Side-chain requirements of a minibinder against an S24/S26 peptidase domain

The starting design was an 86-residue minibinder, modelled with its first helix and two of its strands resting against a peptidase S24/S26A/S26B/S26C domain-containing protein.

Target sequence: MLDSAASRVARGETVRFRPTGNSMVPLIRSRQLVTVAPVDKATLAVGDVVLARVAGTVYLHKVTAIAGERVQIGNNRGRINGWTSRDRIFGRCVEVDEAPFTNPGAR

Starting binder sequence: MEFEFHIESLKDGKFPITVIEKDGVVARLEKENSDELDAFLSALDRALQRQGLKAKYKNTKSGFIVRISSDVVSPEELLKLIEKEQ

The two are predicted to dock like this:
Amino acid sequence: MLDSAASRVARGETVRFRPTGNSMVPLIRSRQLVTVAPVDKATLAVGDVVLARVAGTVYLHKVTAIAGERVQIGNNRGRINGWTSRDRIFGRCVEVDEAPFTNPGAR
Amino acid sequence: MEFEFHIESLKDGKFPITVIEKDGVVARLEKENSDELDAFLSALDRALQRQGLKAKYKNTKSGFIVRISSDVVSPEELLKLIEKEQ
């Protein structure tokens, strides 16, 4: 799922999908529709939510620190996934649609 | 007390790391490529988290510096903790 999204964004596509889990609350709630677009890696900043590969695993998590060409990725609950290169940051989350629980047909 | 990891990015793709406390060099390491550097930094993250410590980062012309302040963990002890996390 995330690997496919990462490949598409790396090719220049903007992708929309519904990630699951609670690691990014309240920034992203489980099954909210997110939009991830290609990113100019020079514009990355701490706090950005990115689609990134860290030690072989693709995450939709946030940038928690930047040092030179190294980028630290972590979830929104205090867990650090690790460091990776700017080249392994495929895209930035540019939109999170509102929670679907009261309007499941609004896709 | 404060100590620093000074990381350089060499043209051959290697990353020498100099560990400095005040005016003295405590250790010298080298990572052969960016994957090894990232694994080291990720192990450093885990070691710091277990100790309740945080790092600060500063870019330099040739790389970056990781600065750590601690009254209880020496740089030699932190290096041992990093090895355990790798």
């Amino acid at each position: 799922m995330l690997d496919s999204a990462a490949s598409r964004v790396a090719r220049g596509e903007t992708v929309r999908f519904r990630p699951t889990g609670n690691s990014m609350v309240p920034l992203i709630r489980s099954r909210q529709l997110v939009t991830v677009a290609p990113v100019d890696k020079a514009t990355l900043a701490v706090g950005d939510v990115v689609l990134a590969r860290v030690a072989g695993t693709v995450y939709l998590h946030k940038v928690t620190a930047i040092a030179g060409e190294r980028v630290q990725i972590g979830n929104n609950r205090g867990r650090i996934n690790g460091w990776t290169s700017r080249d392994r940051i495929f895209g930035r989350c540019v939109e999170v649609d509102e929670a679907p629980f009261t309007n499941p047909g609004a896709r | 007390m404060e100590f620093e990891f000074h990381i350089e990015s060499l043209k051959d793709g290697k990353f020498p790391i100099t560990v400095i406390e005040k005016d003295g060099v405590v250790a010298r390491l080298e990572k052969e490529n960016s994957d090894e550097l990232d694994a080291f930094l990720s192990a450093l993250d885990r070691a710091l988290q277990r100790q309740g410590l945080k790092a600060k980062y500063k870019n330099t012309k040739s790389g970056f510096i990781v600065r750590i302040s601690s009254d209880v963990v020496s740089p030699e002890e932190l290096l041992k903790l990093i090895e355990k996390e790798q």

Along the helix, binder D35 and D38 formed salt bridges with target R88 and R70, respectively. Binder L37 and L41 lay against R70, while D38 and L41 also touched target W83. Further along, binder S42, D45 and Q49 hydrogen-bonded to target W83, Q72 and G78. From the strands, binder Y57, N59 and F64 reached the target segment running from A65 to R70. All structures and outcomes described here were computed, and none was measured in the laboratory.

1. The first design carried L41R, and the predicted outcome was a steep decline in binding. The helix leucine had rested against target R70 and W83, whereas the variant could not be placed reliably. Arginine probably brought an unwelcome positive charge next to R70.

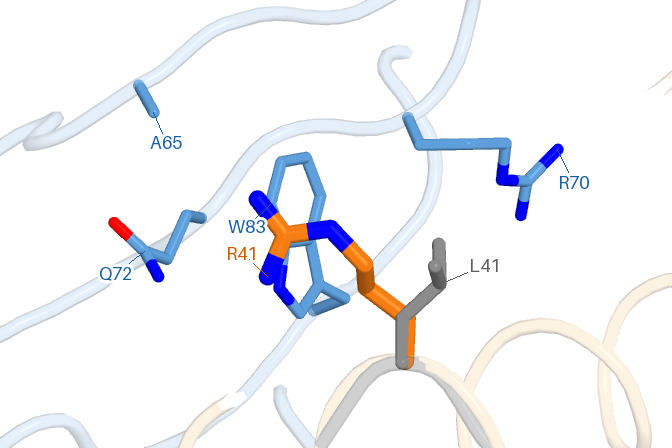
L41R overlaid on the earlier pose near target R70, Q72 and W83, with the old side chain in gray, the new one in orange and target residues in blue. Each close-up shows one of several predicted models, with close polar atoms joined by dashes; a bond that most other predictions lack is treated as absent in the text.

2. The D45S variant was predicted to bind more tightly than the starting design. Serine kept the aspartate's hydrogen bonds to target Q72 and W83 and its contact with I80, and the backbone of binder L41 gained a hydrogen bond to W83. A smaller, neutral side chain may have let the helix settle more closely. D45S was carried forward.

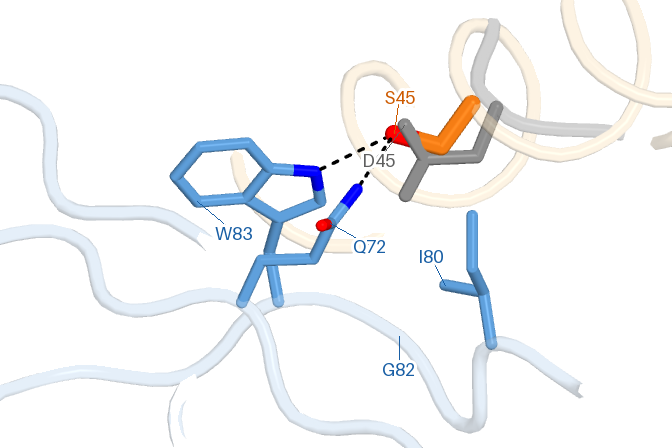
D45S with target Q72, I80, G82 and W83.

3. S34Y made the binder much worse in the prediction. The helix serine had only grazed target R70, yet with tyrosine no dependable complex emerged. The ring may have been too bulky for this edge of the interface.

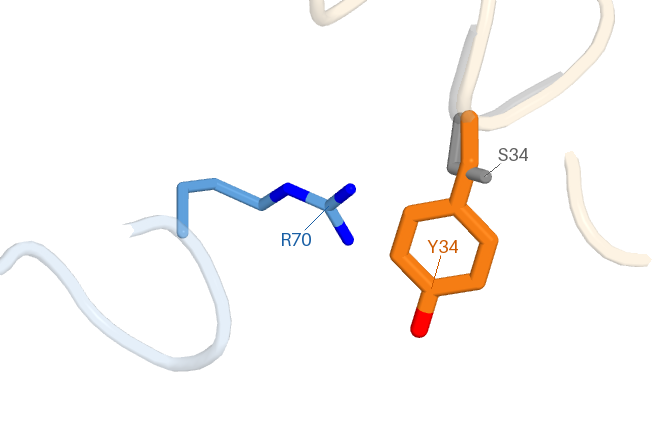
S34Y superimposed on the earlier pose beside target R70.

4. With N59D, the binder was expected to hold the target more tightly than the best design so far. Both residues at this strand position hydrogen-bonded to the backbone of target G68, so the contacts did not explain the gain, although negative charge may suit a surface bearing arginines. N59D was retained alongside D45S.

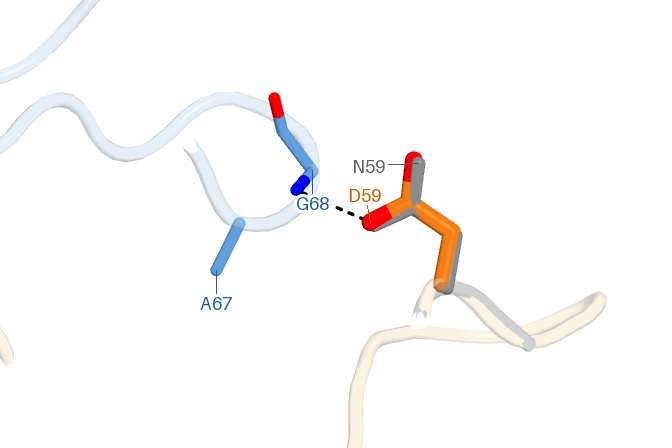
N59D with target A67 and G68.

5. The D38N variant greatly underperformed the best design so far in modelled binding. Aspartate had paired with target R70 while lying against W83 and T84, and its replacement left the binder's position uncertain. Because asparagine is similar in size, the missing charge was the likely cause.

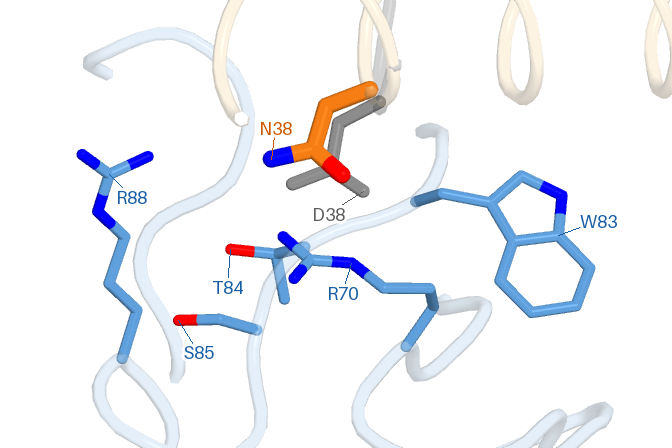
D38N placed on the earlier pose among target R70, W83, T84, S85 and R88.

6. Q49K was introduced next, and predicted binding fell sharply. Lysine preserved the hydrogen bond to the backbone of target G78 but lost the contact with I80 that glutamine had by then acquired. New hydrogen bonds between binder S34 and target R70 did not compensate. The lost packing or the added positive charge could have been responsible.

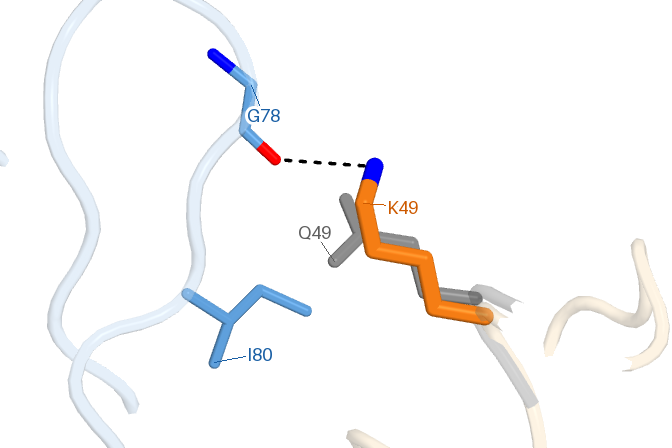
Q49K with target G78 and I80.

7. Taken alone, D35A was predicted to bind far less tightly than the best design so far. Alanine could not reproduce the salt bridge to target R88, and no convincing pose was found. That charge pair appeared to anchor the early part of the helix.

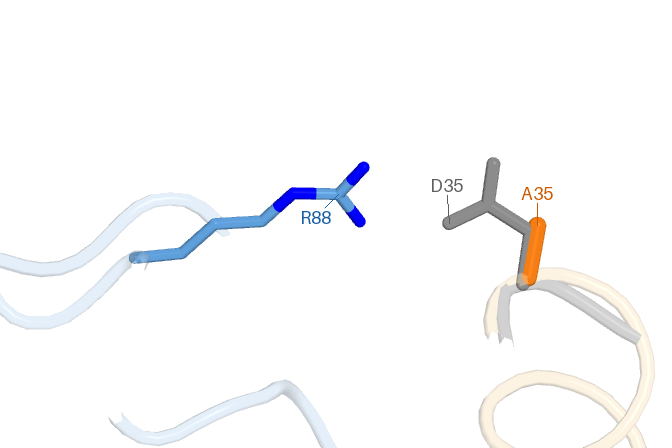
D35A overlaid on the earlier pose near target R88.

8. L37E made computed binding much weaker. Glutamate exchanged the leucine's packing against target R70 for a salt bridge, and the backbone hydrogen bond from binder L41 to target W83 disappeared. Nonpolar contact with the long arginine side chain seemed more valuable here than another charge pair.

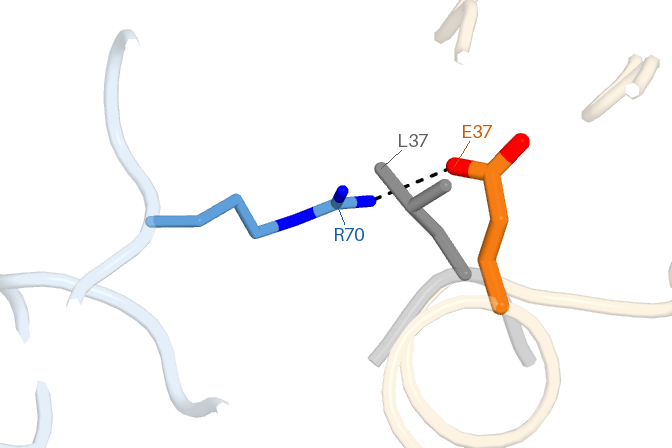
L37E with target R70.

9. The D38W variant was expected to bind far more weakly than the best design so far. No reliable arrangement of the two proteins was obtained. Tryptophan removed the charge facing target R70, as asparagine had, and probably also crowded W83 and T84.

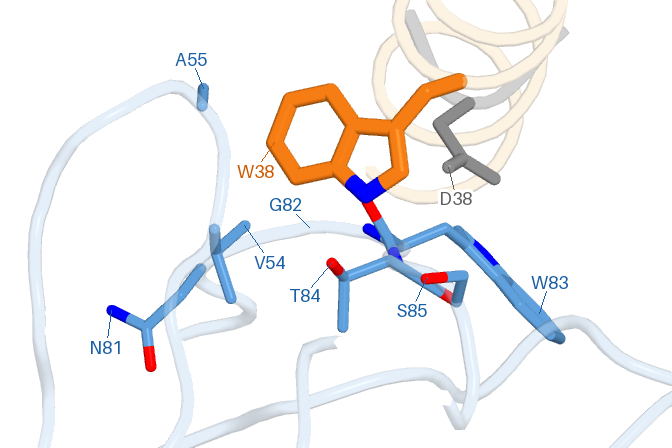
D38W superimposed on the earlier pose near target G82, W83, T84 and S85.

10. Modelled binding of the D35P variant fell well short of the best design so far, and its placement was unresolved. Like alanine, proline gave up the salt bridge with target R88, which may have been enough to explain the loss. It could also have disturbed the helix.

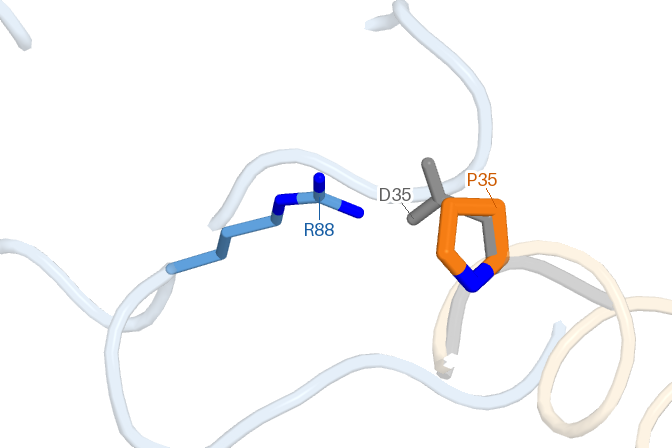
D35P placed on the earlier pose near target R88.

11. The pair L37Q+D59Y produced a large predicted decline. Leucine had packed against target R70 and aspartate had bonded to the G68 backbone, but the double mutant had no trustworthy pose. Either the polar residue at binder position 37 or the bulky, uncharged one at 59 could have been at fault.

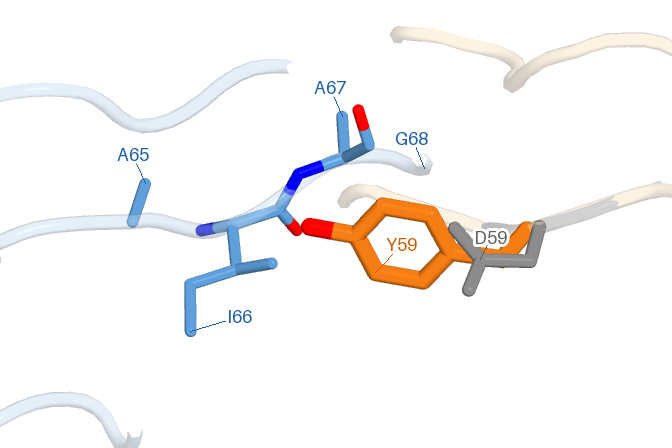
D59Y overlaid on the earlier pose beside target A65, I66, A67 and G68.

12. The D38Y+L41E variant was predicted to bind much less tightly than the best design so far, and it could not be docked with confidence. It removed the salt bridge to target R70 and put a charge where leucine had covered R70 and W83. The separate effects were unknown, although the result agreed with the earlier replacements of binder D38.

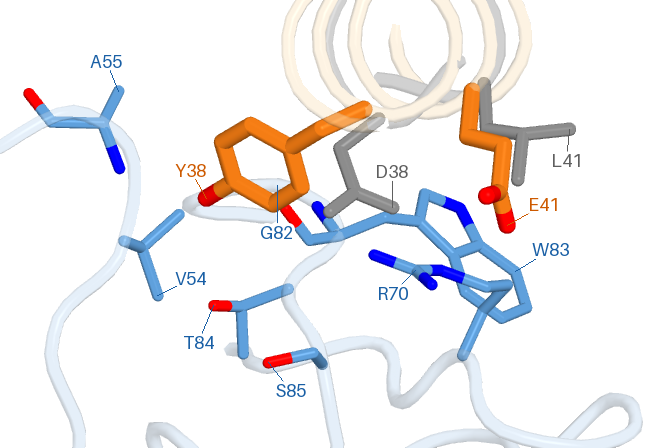
D38Y+L41E superimposed on the earlier pose near target R70, W83, T84 and S85.

13. L41M left predicted binding essentially unchanged. Methionine no longer touched target R70, but kept both the packing and the backbone hydrogen bond with W83. Set beside L41R, this suggested that nonpolar coverage of the tryptophan was the position's main role. Leucine was kept.

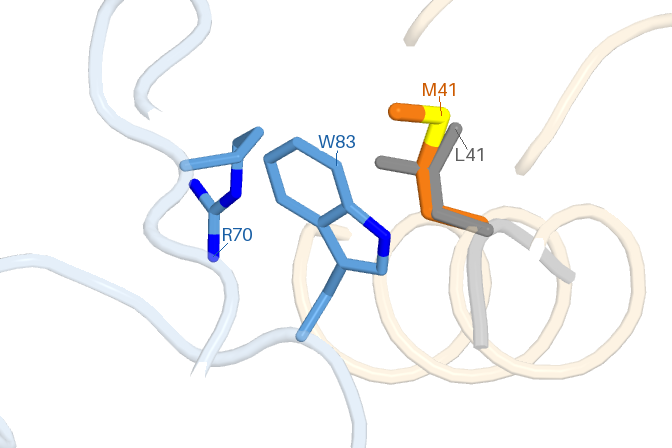
L41M with target R70 and W83.

14. Y57F+F64H was expected to bind far more weakly than the best design so far. Phenylalanine at binder position 57 retained the contacts with target A65, A67 and W83, whereas histidine at 64 kept A67 but lost R70. This cast suspicion on F64H, though a role for the tyrosine hydroxyl could not be excluded.

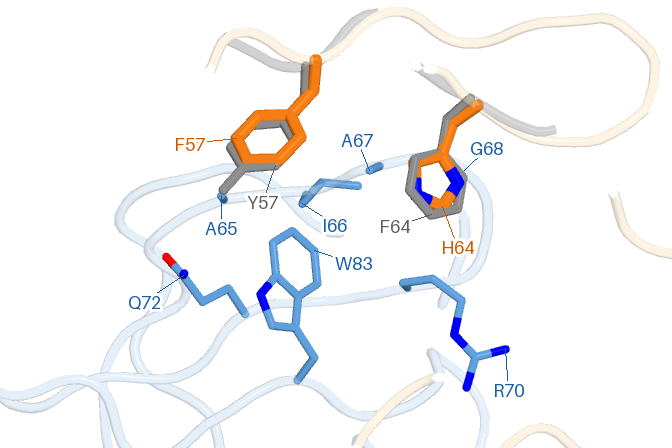
Y57F+F64H with target A65, A67, R70 and W83.

15. The S34E+S42T variant outperformed the best design so far in modelled binding. Where serine had scarcely reached target R70, glutamate lay against it and formed a salt bridge. Threonine preserved the contact with target G82 and the hydrogen bond to the W83 backbone. Binder R46 gained a hydrogen bond to the backbone of target I80, while binder S45 lost its packing there. The new charge pair was a plausible cause, but neither mutation was tested alone. Both were carried forward.

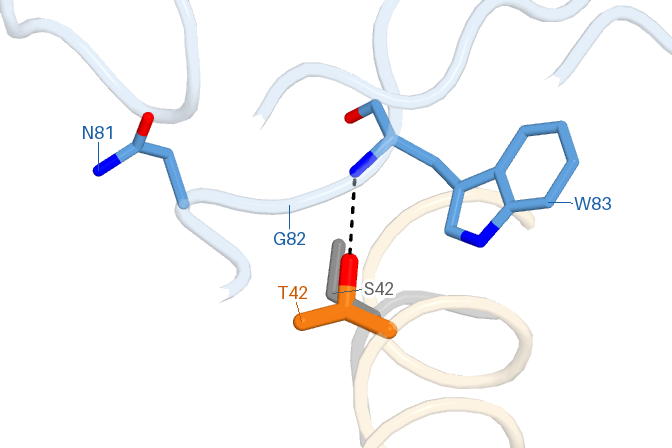
S42T with target N81, G82 and W83.

16. D38W was applied to this updated binder, and the predicted outcome was a severe decline. The aspartate's contacts with target R70, W83 and T84 again gave way to an uncertain pose. Binder E34, although also paired with R70, apparently could not make up for the substitution.

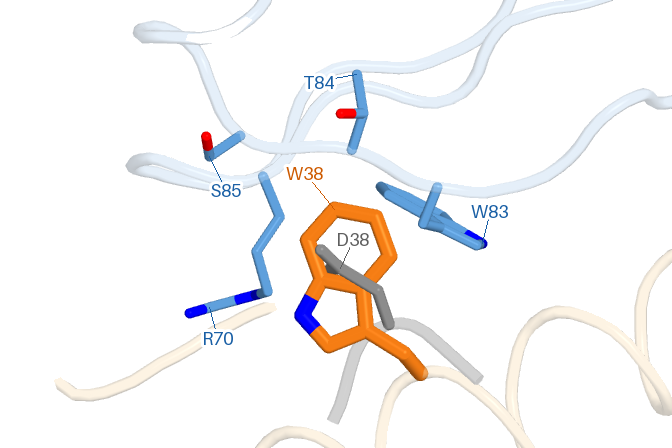
D38W with target R70, W83, T84 and S85.

17. The E34D variant was predicted to bind about as tightly as the best design so far. Aspartate kept both the packing and the salt bridge with target R70, suggesting that charge mattered more than length here. Glutamate remained in place.

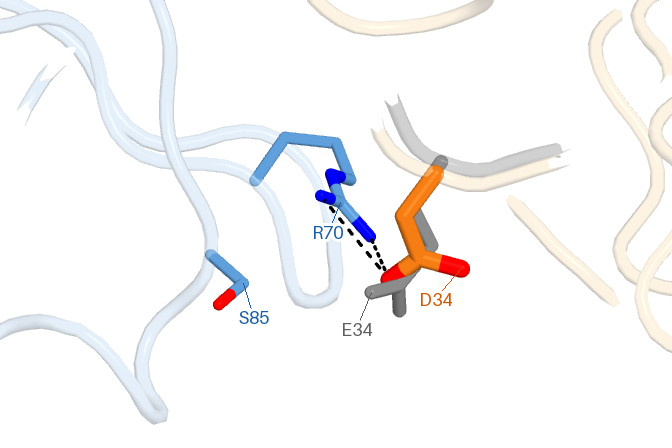
E34D with target R70 and S85.

18. F64L made the binder markedly worse in the prediction. Phenylalanine had lain against target A67 and R70, which leucine only brushed. Nonpolar character alone thus seemed insufficient at this strand position, where a broad ring probably supplied the necessary reach.

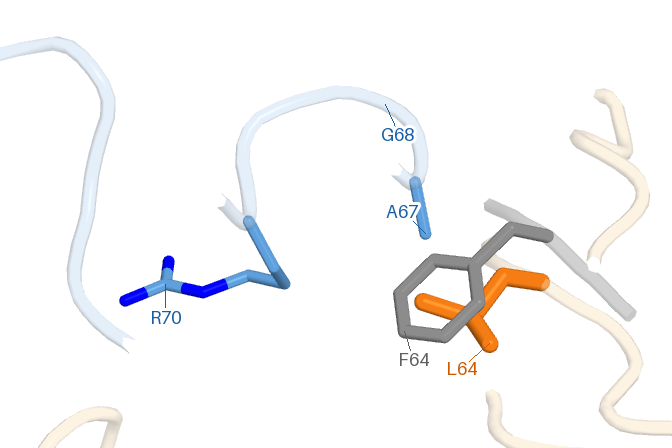
F64L with target A67, G68 and R70.

19. The P16Q variant was expected to bind about as well as the best design so far. Neither residue at this position in the binder's second strand made persistent contact with the target, consistent with the neutral result. The mutation was not adopted.

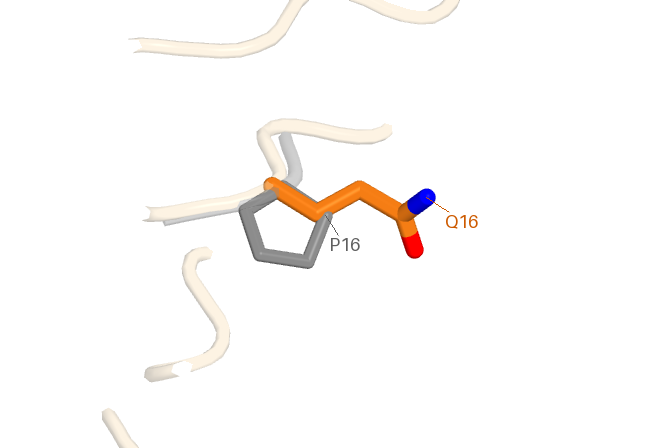
P16Q, with no target residue close enough to be drawn.

The best design overall was design 15, which combined S34E+S42T+D45S+N59D. Its interface was modelled with confidence, and its predicted binding was far better than that of the starting design.

Final binder sequence: MEFEFHIESLKDGKFPITVIEKDGVVARLEKENEDELDAFLTALSRALQRQGLKAKYKDTKSGFIVRISSDVVSPEELLKLIEKEQ

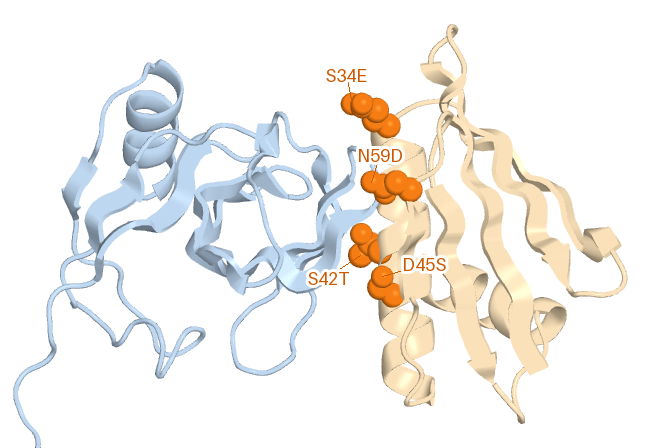
The final complex, with the target in pale blue, the binder in pale orange and side chains that differ from the start as orange spheres.

The predictions favored a binder organized around target R70, W83 and R88. Aspartates at binder positions 38 and 35, paired with R70 and R88, gave way to no tested replacement without a large loss, and either acidic residue suited position 34. Nonpolar packing was favored alongside these charges: leucine at 37 and phenylalanine at 64 against R70, and leucine or methionine at 41 against W83. Binder Y57 covered target A65, A67 and W83, although its contribution was never isolated. Among the polar contacts, the models preferred serine at 45 facing target Q72 and W83, glutamine at 49 beside G78 and I80, and aspartate at 59 by the G68 backbone, with serine or threonine at 42 bonding to the W83 backbone. They argued against positive charge at 41 or 49, bulky rings at 34 or 38, a smaller side chain at 64, and trading the packing at 37 for another salt bridge.